# Substitutions in a minibinder directed at ribosomal protein S27A

The target was the 40S ribosomal protein S27A from Pentapetalae, a group of flowering plants; the sequence used may represent a single domain. Its binding site combined helical and loop residues, with aromatic and aliphatic side chains lying among charged ones.

Target sequence: MHKYDEALQEGMCCVVNGIFVKTSSGKTIALEVKCSDTIGNVKAMIQNKEGISPDEQVVIFNKMVPEDIDTLTYFYIKNESTLTLITKSKGDANICPDL

The starting binder was a 76-residue minibinder that met this site with two helices.

Starting sequence: NQKERELRYFLRLTLRIIRHIIRNIIQIILILEEAEKKGELSEEEREEIKQNIEMIQHNTDMIIFLIDFYIKENQQ

Structure prediction before any mutation:
Amino acid sequence: MHKYDEALQEGMCCVVNGIFVKTSSGKTIALEVKCSDTIGNVKAMIQNKEGISPDEQVVIFNKMVPEDIDTLTYFYIKNESTLTLITKSKGDANICPDL
Amino acid sequence: NQKERELRYFLRLTLRIIRHIIRNIIQIILILEEAEKKGELSEEEREEIKQNIEMIQHNTDMIIFLIDFYIKENQQ
Repeated sequence: MHKYDEALQEGMCCVVNGIFVKTSSGKTIALEVKCSDTIGNVKAMIQNKEGISPDEQVVIFNKMVPEDIDTLTYFYIKNESTLTLITKSKGDANICPDL
Repeated sequence: NQKERELRYFLRLTLRIIRHIIRNIIQIILILEEAEKKGELSEEEREEIKQNIEMIQHNTDMIIFLIDFYIKENQQ
């Protein structure tokens, strides 16, 4: 963790201890998280709970697709925010990535 | 060059946050264009605009904080 990332987390710190992930099937997954967690960490947590490979996961918040290195703080993902999970199949081109 | 690496990290992080602000602005414009086509602005669309504005404010606050932190770190 770089010192600028640490300073941001302390200076901008919201209290984040839990978020929800809503899947395309309508299932809602509760994840225990912290402000410094990345989207990559979230995808690993989803893998542990649901068995879905991170490579197959597209996580969406506010109609945007964060990068795996984005932290919850950087994307203004607050306590009890709901993220949307779309699972992509091999060759699926219907997901509209941000840029 | 420790100072050069710190400057590059600071600049890259700041640029990433600016990119998010630009995405939020684009999202608001898209919402407004769709509302114009259908002739109304729904309650859901009003909430989406509000959320994007809050994200812009948050990201702007982060940039201000980062710049202030960088300046203070290099005064001492």

All structures were modelled, and every effect on binding was computed from those models rather than measured. Each step was made on, and compared with, the best design up to that point, termed the parent.

## Step 1: Glu54 to Asp

Glu54, in the binder's second helix, only grazed target Tyr76 and Lys78. With Asp in its place, the binder was predicted to be about as tight as the parent, which was retained. Asp54 kept a marginal contact with Tyr76 but no longer reached Lys78. Shortening the acid probably cost little because it had contributed little.

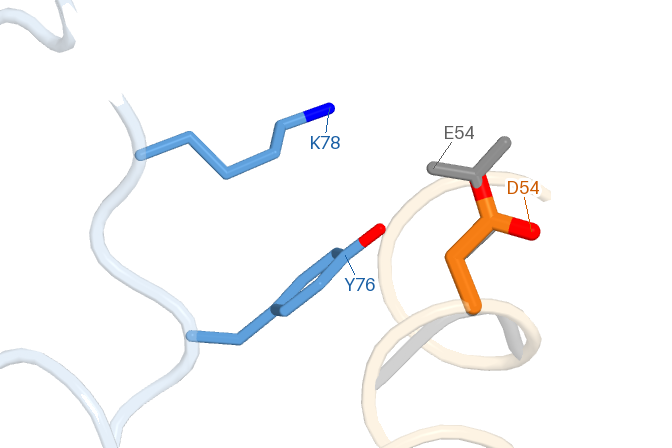
Binder Glu54 to Asp near target Tyr76 and Lys78, with the old side chain in gray, the new one in orange and target residues in blue. The close-ups each come from a single predicted structure, whose polar contacts are dashed; the text follows the consensus of the predictions, so the two can differ.

## Step 2: Glu54 to Ser

The same Glu54, at the fringe of target Tyr76 and Lys78, was changed to Ser. This substitution was neutral for predicted binding and was not kept. Ser54 rested against Tyr76, and the negative charge appeared dispensable here.

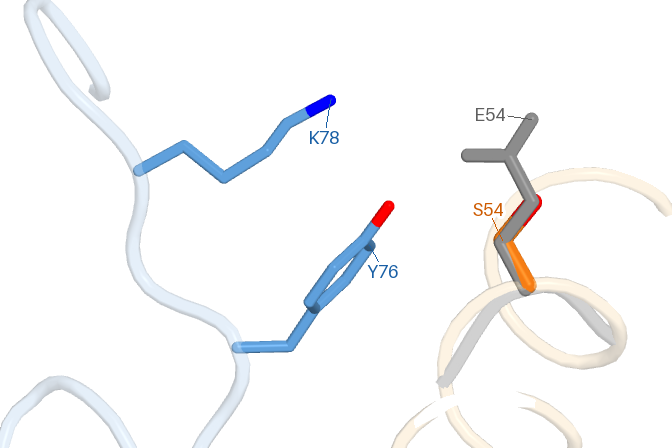
Binder Glu54 to Ser, shown with target Tyr76 and Lys78.

## Step 3: Glu48 to Thr and His58 to Arg

In the second helix, Glu48 formed a salt bridge with target Lys63, while His58 hydrogen-bonded to the backbone of target Thr73 and lay against Tyr76. Incorporating Thr48 and Arg58 reduced predicted affinity, and the pair was discarded. The complex could not be modelled reliably, so new contacts were unknown. Thr lacks the charge to pair with lysine, and the long Arg may fit poorly in place of a compact ring, but the two effects could not be separated.

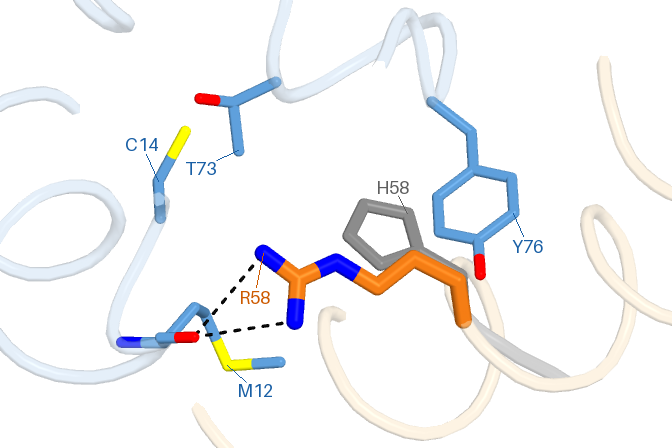
Binder His58 to Arg, shown with target Met12, Cys14, Thr73 and Tyr76.

## Step 4: Glu48 to Asn and Phe65 to Gly

Glu48, the partner of target Lys63, was changed together with Phe65, which covered Ala7, Leu8 and Gly11 on a target helix. Predicted binding worsened, and the parent stood. No dependable binding geometry emerged. Gly removes a large nonpolar surface and tends to destabilize helices, while Asn cannot form a salt bridge; either change could have been responsible.

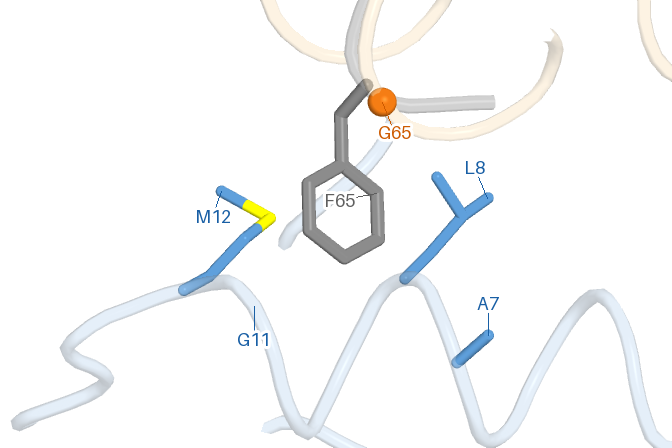
Binder Phe65 to Gly, shown with target Ala7, Leu8, Gly11 and Met12.

## Step 5: Tyr9 to Trp and His58 to Leu

Tyr9, in the first helix, lay against target His2, Tyr4 and Asp5 and hydrogen-bonded to Asp5. His58 engaged the target's Thr73 backbone and Tyr76. The variant carrying Trp9 and Leu58 was predicted to be a looser binder than the parent and was rejected. Its placement on the target was uncertain. Trp lacks the tyrosine hydroxyl and the Leu side chain cannot hydrogen-bond, so lost polar contacts at either position were a possible cause.

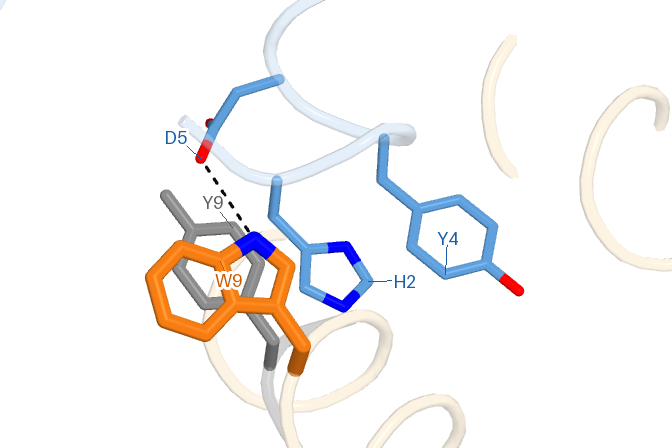
Binder Tyr9 to Trp, shown with target His2, Tyr4 and Asp5.

## Step 6: Glu6 to Asp and Tyr9 to Asp

Glu6 formed a salt bridge with target Lys3, and Tyr9, a helical turn away, contacted target His2, Tyr4 and Asp5. Changing both to Asp proved favorable for predicted binding, and this design became the parent.

Asp6 preserved the salt bridge. Asp9 hydrogen-bonded to the backbone of target Met1 and touched Met1 and Tyr4. Farther along the helix, binder Arg16 left target Ile69 and hydrogen-bonded to Tyr74, which binder Ile17 and His20 now also contacted. The gain may have reflected a repositioning of the first helix, and it could not be assigned to either substitution alone.

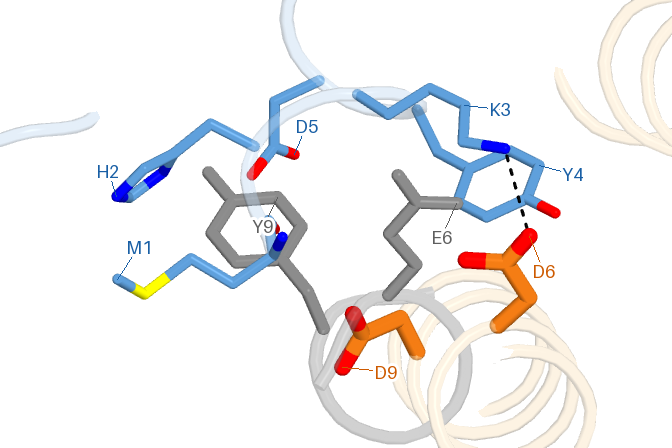
Binder Glu6 to Asp and Tyr9 to Asp, shown with target Met1 through Asp5.

## Step 7: Ile17 to Ala

Ile17, in the first helix, pressed against target Tyr74. Introducing Ala raised predicted affinity by a large margin, and the substitution was carried forward.

The binder backbone at Ala17 and Leu13 now hydrogen-bonded to Tyr74, which gave up its hydrogen bond to Arg16 and its contact with His20. Binder Arg12 gained a salt bridge with target Asp5, and Asp9 met target His2. The branched Ile had probably kept the tyrosine at a distance, whereas a methyl group let it approach the main chain. Ala also favors helix formation, which may have helped.

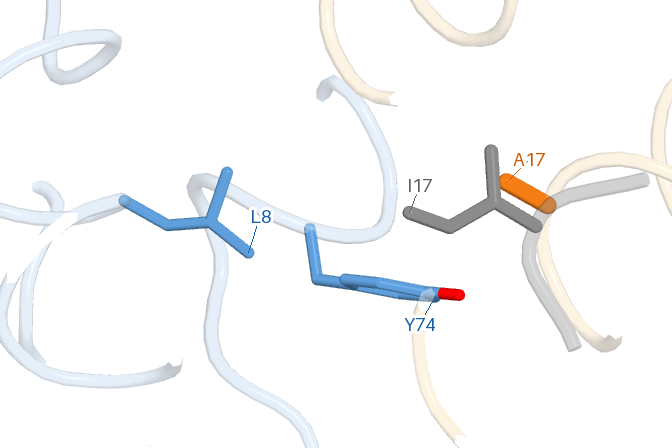
Binder Ile17 to Ala, shown with target Leu8 and Tyr74.

## Step 8: Asp9 to Tyr and Arg23 to Pro

In the first helix, Asp9 touched target His2 and Arg23 lay against target Met64. With Tyr9 and Pro23 together, computed binding declined, and the pair was dropped.

Tyr9 contacted His2, Tyr4 and Asp5 and hydrogen-bonded to Asp5, while binder Arg12 switched from target Asp5 to Glu67. Pro23 made no consistent contact. Proline lacks the amide hydrogen needed within a helix, making it the likelier cause, although this step alone could not establish that.

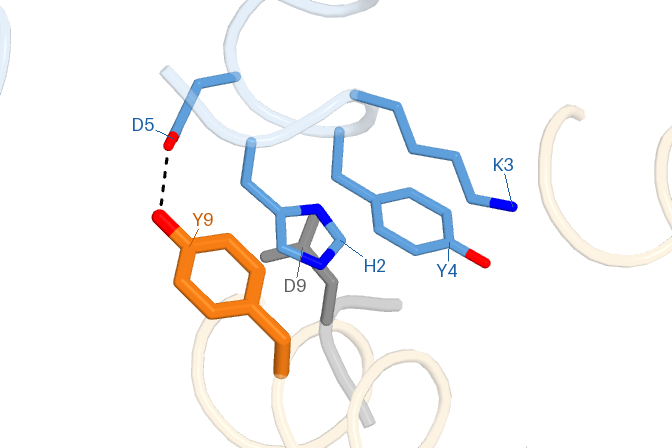
Binder Asp9 to Tyr, shown with target His2, Lys3, Tyr4 and Asp5.

## Step 9: Arg16 to His

Arg16 reached from the first helix to form a salt bridge with target Asp70 and lay along Tyr74 and Phe75. The His variant was predicted to bind far more weakly than the parent and was rejected. It yielded no trustworthy model of the complex. His is shorter and mostly uncharged at neutral pH, so it probably could not reproduce the combination of ion pairing and aromatic contact supplied by Arg.

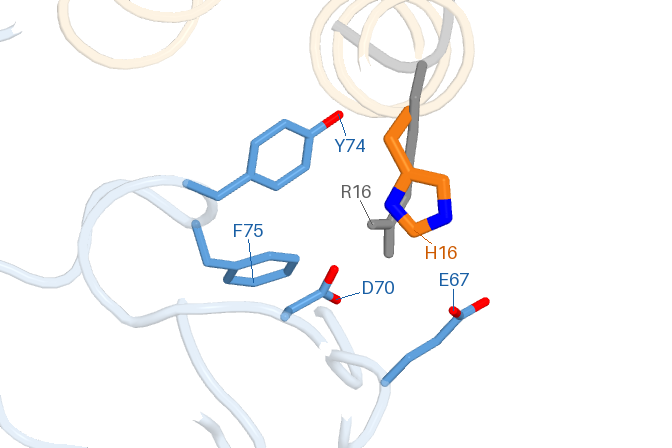
Binder Arg16 to His, shown with target Glu67, Asp70, Tyr74 and Phe75.

## Step 10: Met62 to Gln

Met62, in the second helix, sat against target Leu8, Met12 and Tyr74. Substitution with Gln made no clear difference to predicted binding, and Met was retained. Gln62 kept those neighbors and added a hydrogen bond to the Tyr74 backbone, while binder His58 lost its own bond to that backbone. Similar side-chain length and this exchange of bonds may explain why a polar residue was tolerated.

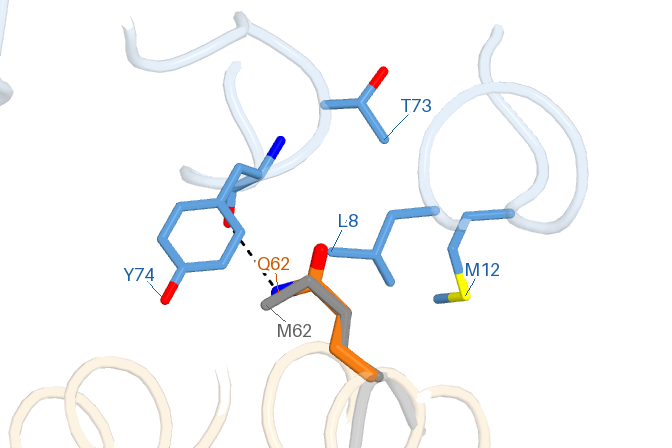
Binder Met62 to Gln, shown with target Leu8, Met12, Thr73 and Tyr74.

## Step 11: Ile31 to Thr

Ile31, in the first helix, had no persistent contact with the target. Incorporating Thr left predicted affinity essentially unaltered, and the parent was kept. Thr31 likewise stayed clear of the target, as suited a position outside the interface. Binder Arg16 lost contact with target Phe75, without evident cost.

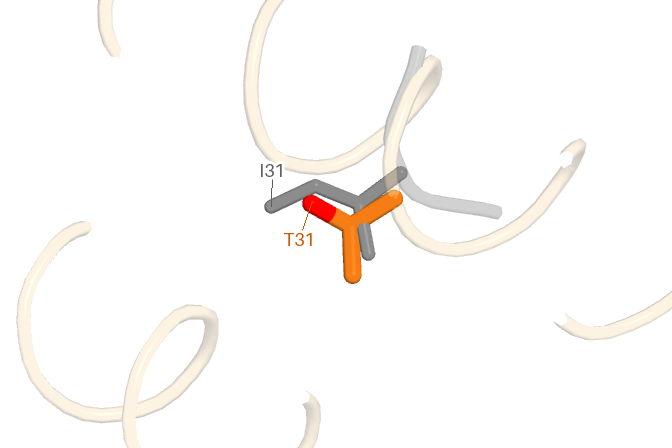
Binder Ile31 to Thr, with no target residue close enough to be drawn.

## Step 12: Gln51 to Thr and Asp61 to Tyr

In the second helix, Gln51 brushed target Phe61, Asn62 and Tyr76, and Asp61 lightly touched target Met12. Predicted binding held when Thr51 and Tyr61 were introduced, and neither was adopted. Thr51 only skimmed Asn62, whereas Tyr61 made fuller contact with Met12. Binder Arg12 lost its salt bridge with target Asp5, and Arg16 left Phe75. Small gains and losses may have cancelled.

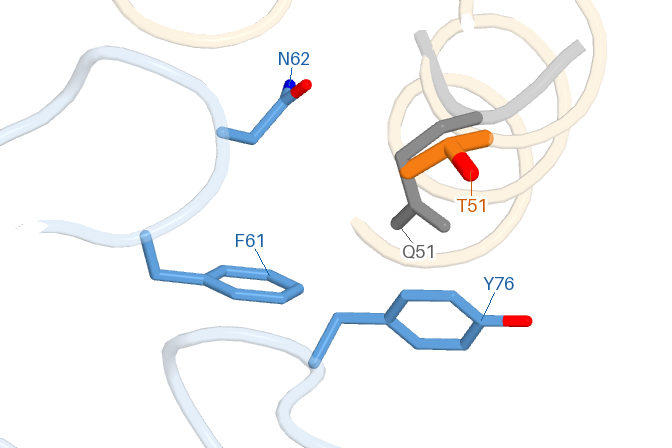
Binder Gln51 to Thr, shown with target Phe61, Asn62 and Tyr76.

## Step 13: Arg12 to Lys and Arg16 to Leu

Arg12 paired with target Asp5, and Arg16 paired with target Asp70 while contacting Tyr74 and Phe75. The binder bearing Lys12 and Leu16 was predicted to be much looser than the parent and was discarded. No reliable arrangement of the complex was obtained. Lys preserved a positive charge and Leu did not, which, together with the His16 result, pointed toward position 16. A contribution from Lys12 was not excluded.

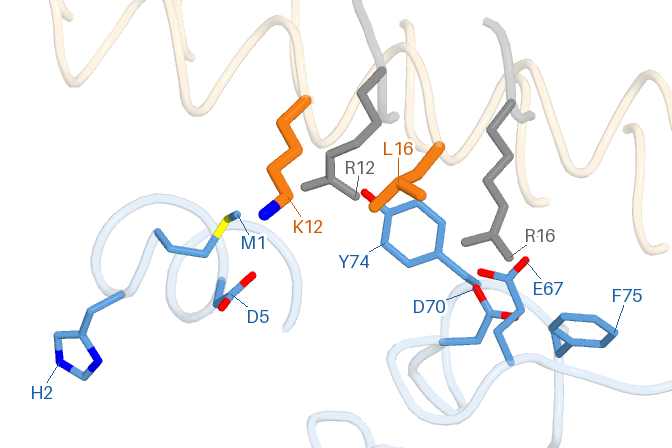
Binder Arg12 to Lys and Arg16 to Leu, shown with target residues including Asp5, Glu67, Asp70, Tyr74 and Phe75.

## Step 14: Asp6 to Glu

Asp6 formed a salt bridge with target Lys3 and touched Tyr4. Restoring the original Glu was neutral in the prediction, so Asp remained. Glu6 kept the salt bridge and lay along Lys3, which binder Glu73 now also packed against. The flexible lysine apparently accommodated an acid of either length.

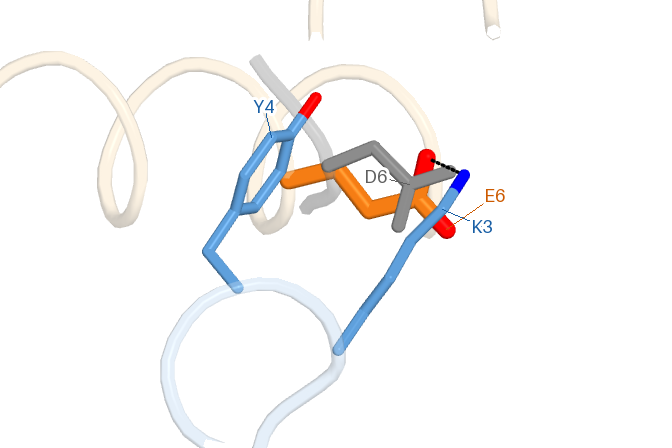
Binder Asp6 to Glu, shown with target Lys3 and Tyr4.

## Step 15: Asp9 to Glu and Arg16 to Tyr

Asp9 contacted target His2, and Arg16 engaged target Asp70, Tyr74 and Phe75. Incorporating Glu9 and Tyr16 sharply reduced predicted affinity, and the parent was retained.

Glu9 touched His2 and Tyr4 but placed its negative charge near target Asp5. Tyr16 hydrogen-bonded to target Glu67 in place of the former contacts. The hydrogen bonds linking binder Ala17 and His58 to Tyr74 disappeared, as did the contact of binder Leu66 with Tyr4. Charge repulsion may have contributed, but the loss of Arg16 was shared with the other severe declines.

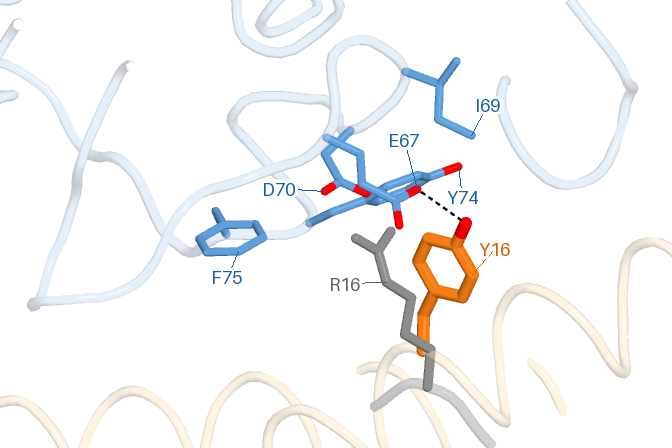
Binder Arg16 to Tyr, shown with target Glu67, Ile69, Asp70, Tyr74 and Phe75.

## Step 16: Met55 to Arg

Met55, in the second helix, nestled among target Phe61, Asn62 and Tyr76. With Arg there, modelled binding worsened, and the substitution was rejected. Arg55 touched and hydrogen-bonded to Asn62 but left both aromatic rings. Binder Asn24 replaced Asn52 as a hydrogen-bond partner of Asn62, and Glu54 lost contact with Tyr76. The new polar bonds probably did not compensate for the nonpolar packing of Met.

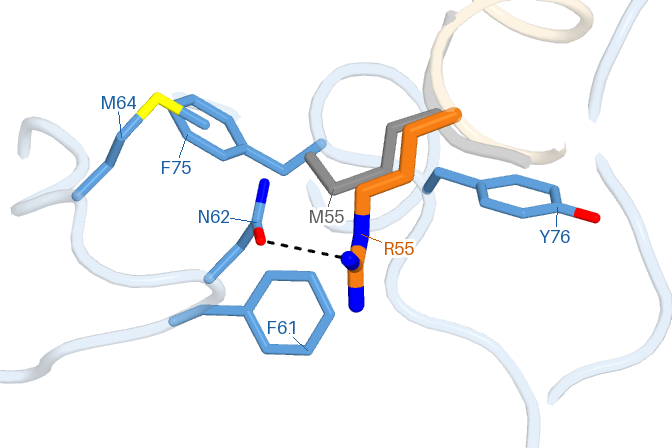
Binder Met55 to Arg, shown with target Phe61, Asn62, Met64, Phe75 and Tyr76.

## Step 17: Asp9 to Tyr

Asp9, which touched target His2, was changed to Tyr on its own. The resulting binder was predicted to be tighter than the parent and replaced it.

Tyr9 spread over His2, Tyr4 and Asp5 and hydrogen-bonded to Asp5. Binder Asp6 gained a hydrogen bond to His2, and Arg12 moved from Asp5 to salt bridges with target Glu67 and Asp70. Binder Leu13 and Arg16 lost contact with Tyr4 and Phe75, respectively. A broad ring with a hydroxyl donor plausibly suited the neighborhood of Asp5 better than another acid.

This result implicated Pro23 in the decline at step 8. Removal of Tyr9 had, however, been part of the gain at step 6, so the preference may have depended on the surrounding sequence, which now included Ala17.

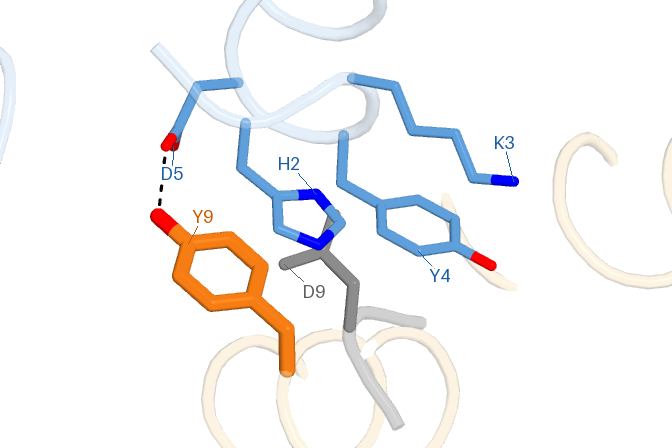
Binder Asp9 to Tyr, shown with target His2, Lys3, Tyr4 and Asp5.

## Step 18: Asn59 to Arg

Asn59, in the second helix, made only glancing contact with target Tyr74. Arg was detrimental to predicted binding and was not kept. Arg59 hydrogen-bonded to the backbone of target Phe75, and binder Arg16 gained a salt bridge with Glu67. However, Arg16 left Tyr74, Arg12 lost Asp70, and Glu54 lost a hydrogen bond to Tyr76. The larger side chain may have disturbed the arrangement around Tyr74.

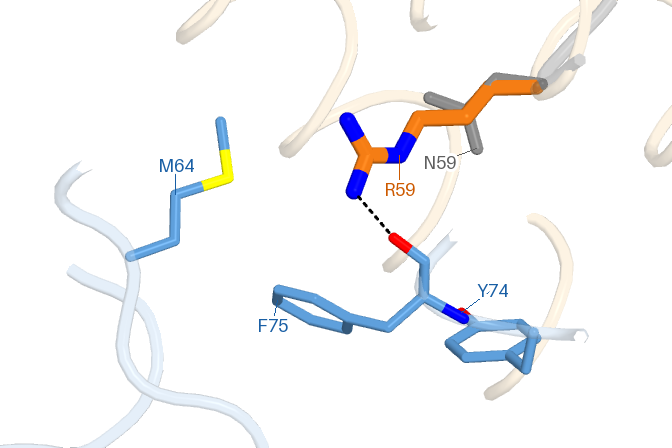
Binder Asn59 to Arg, shown with target Met64, Tyr74 and Phe75.

## Step 19: Gln27 to Leu

Gln27, in the first helix, lay against target Lys63. Incorporating Leu lowered predicted affinity, and the parent stood. Leu27 still contacted Lys63, and binder Phe65 gained contact with target Met12, but the Arg12 salt bridge to target Asp70 and the Glu54 hydrogen bond to target Tyr76 were lost. A polar amide may suit the charged lysine better, although the local contacts did not explain the result.

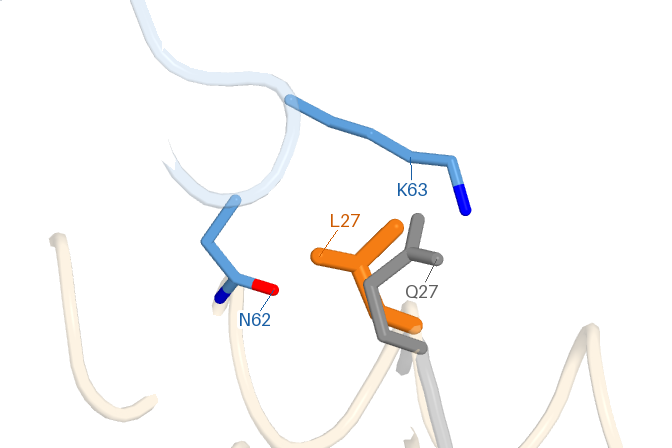
Binder Gln27 to Leu, shown with target Asn62 and Lys63.

## The final design

The best design was that of step 17. It was predicted to bind far better than the starting binder, and its interface was modelled with confidence. Because position 9 had returned to Tyr, it differed from the start only by Glu6 to Asp and Ile17 to Ala.

Final sequence: NQKERDLRYFLRLTLRAIRHIIRNIIQIILILEEAEKKGELSEEEREEIKQNIEMIQHNTDMIIFLIDFYIKENQQ

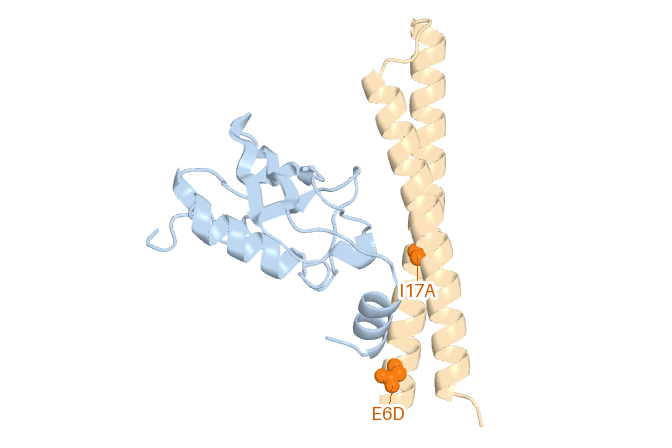
The final complex, with the target in pale blue, the binder in pale orange and side chains that differ from the start as orange spheres.

## What the predictions favored

On the first helix, the predictions favored room for target Tyr74 to reach the binder backbone, provided by the small Ala17. Beside it they favored Arg16, pairing with target Asp70 and lying against Tyr74. With Ala17 present, Tyr was preferred to Asp at position 9, facing target His2, Tyr4 and Asp5. Either acid at position 6 served target Lys3, and Arg12 paired with target Glu67 and Asp70.

On the second helix, the predictions favored the nonpolar Met55 against target Phe61 and Tyr76, while position 62 accepted Met or Gln. Binder Phe65, Leu66 and Phe69 covered the target helix bearing Tyr4, Ala7 and Leu8; His58 bonded to the target backbone; and Glu48 paired with target Lys63. These belonged to the favored interface, but none was tested alone. Positions 31, 51, 54 and 61 tolerated the substitutions tried.

Above all, the predictions argued against replacing Arg16 or keeping the bulky Ile at position 17. They also disfavored Pro at position 23, Leu at position 27, and Arg at positions 55 and 59, where new hydrogen bonds came at the expense of established contacts.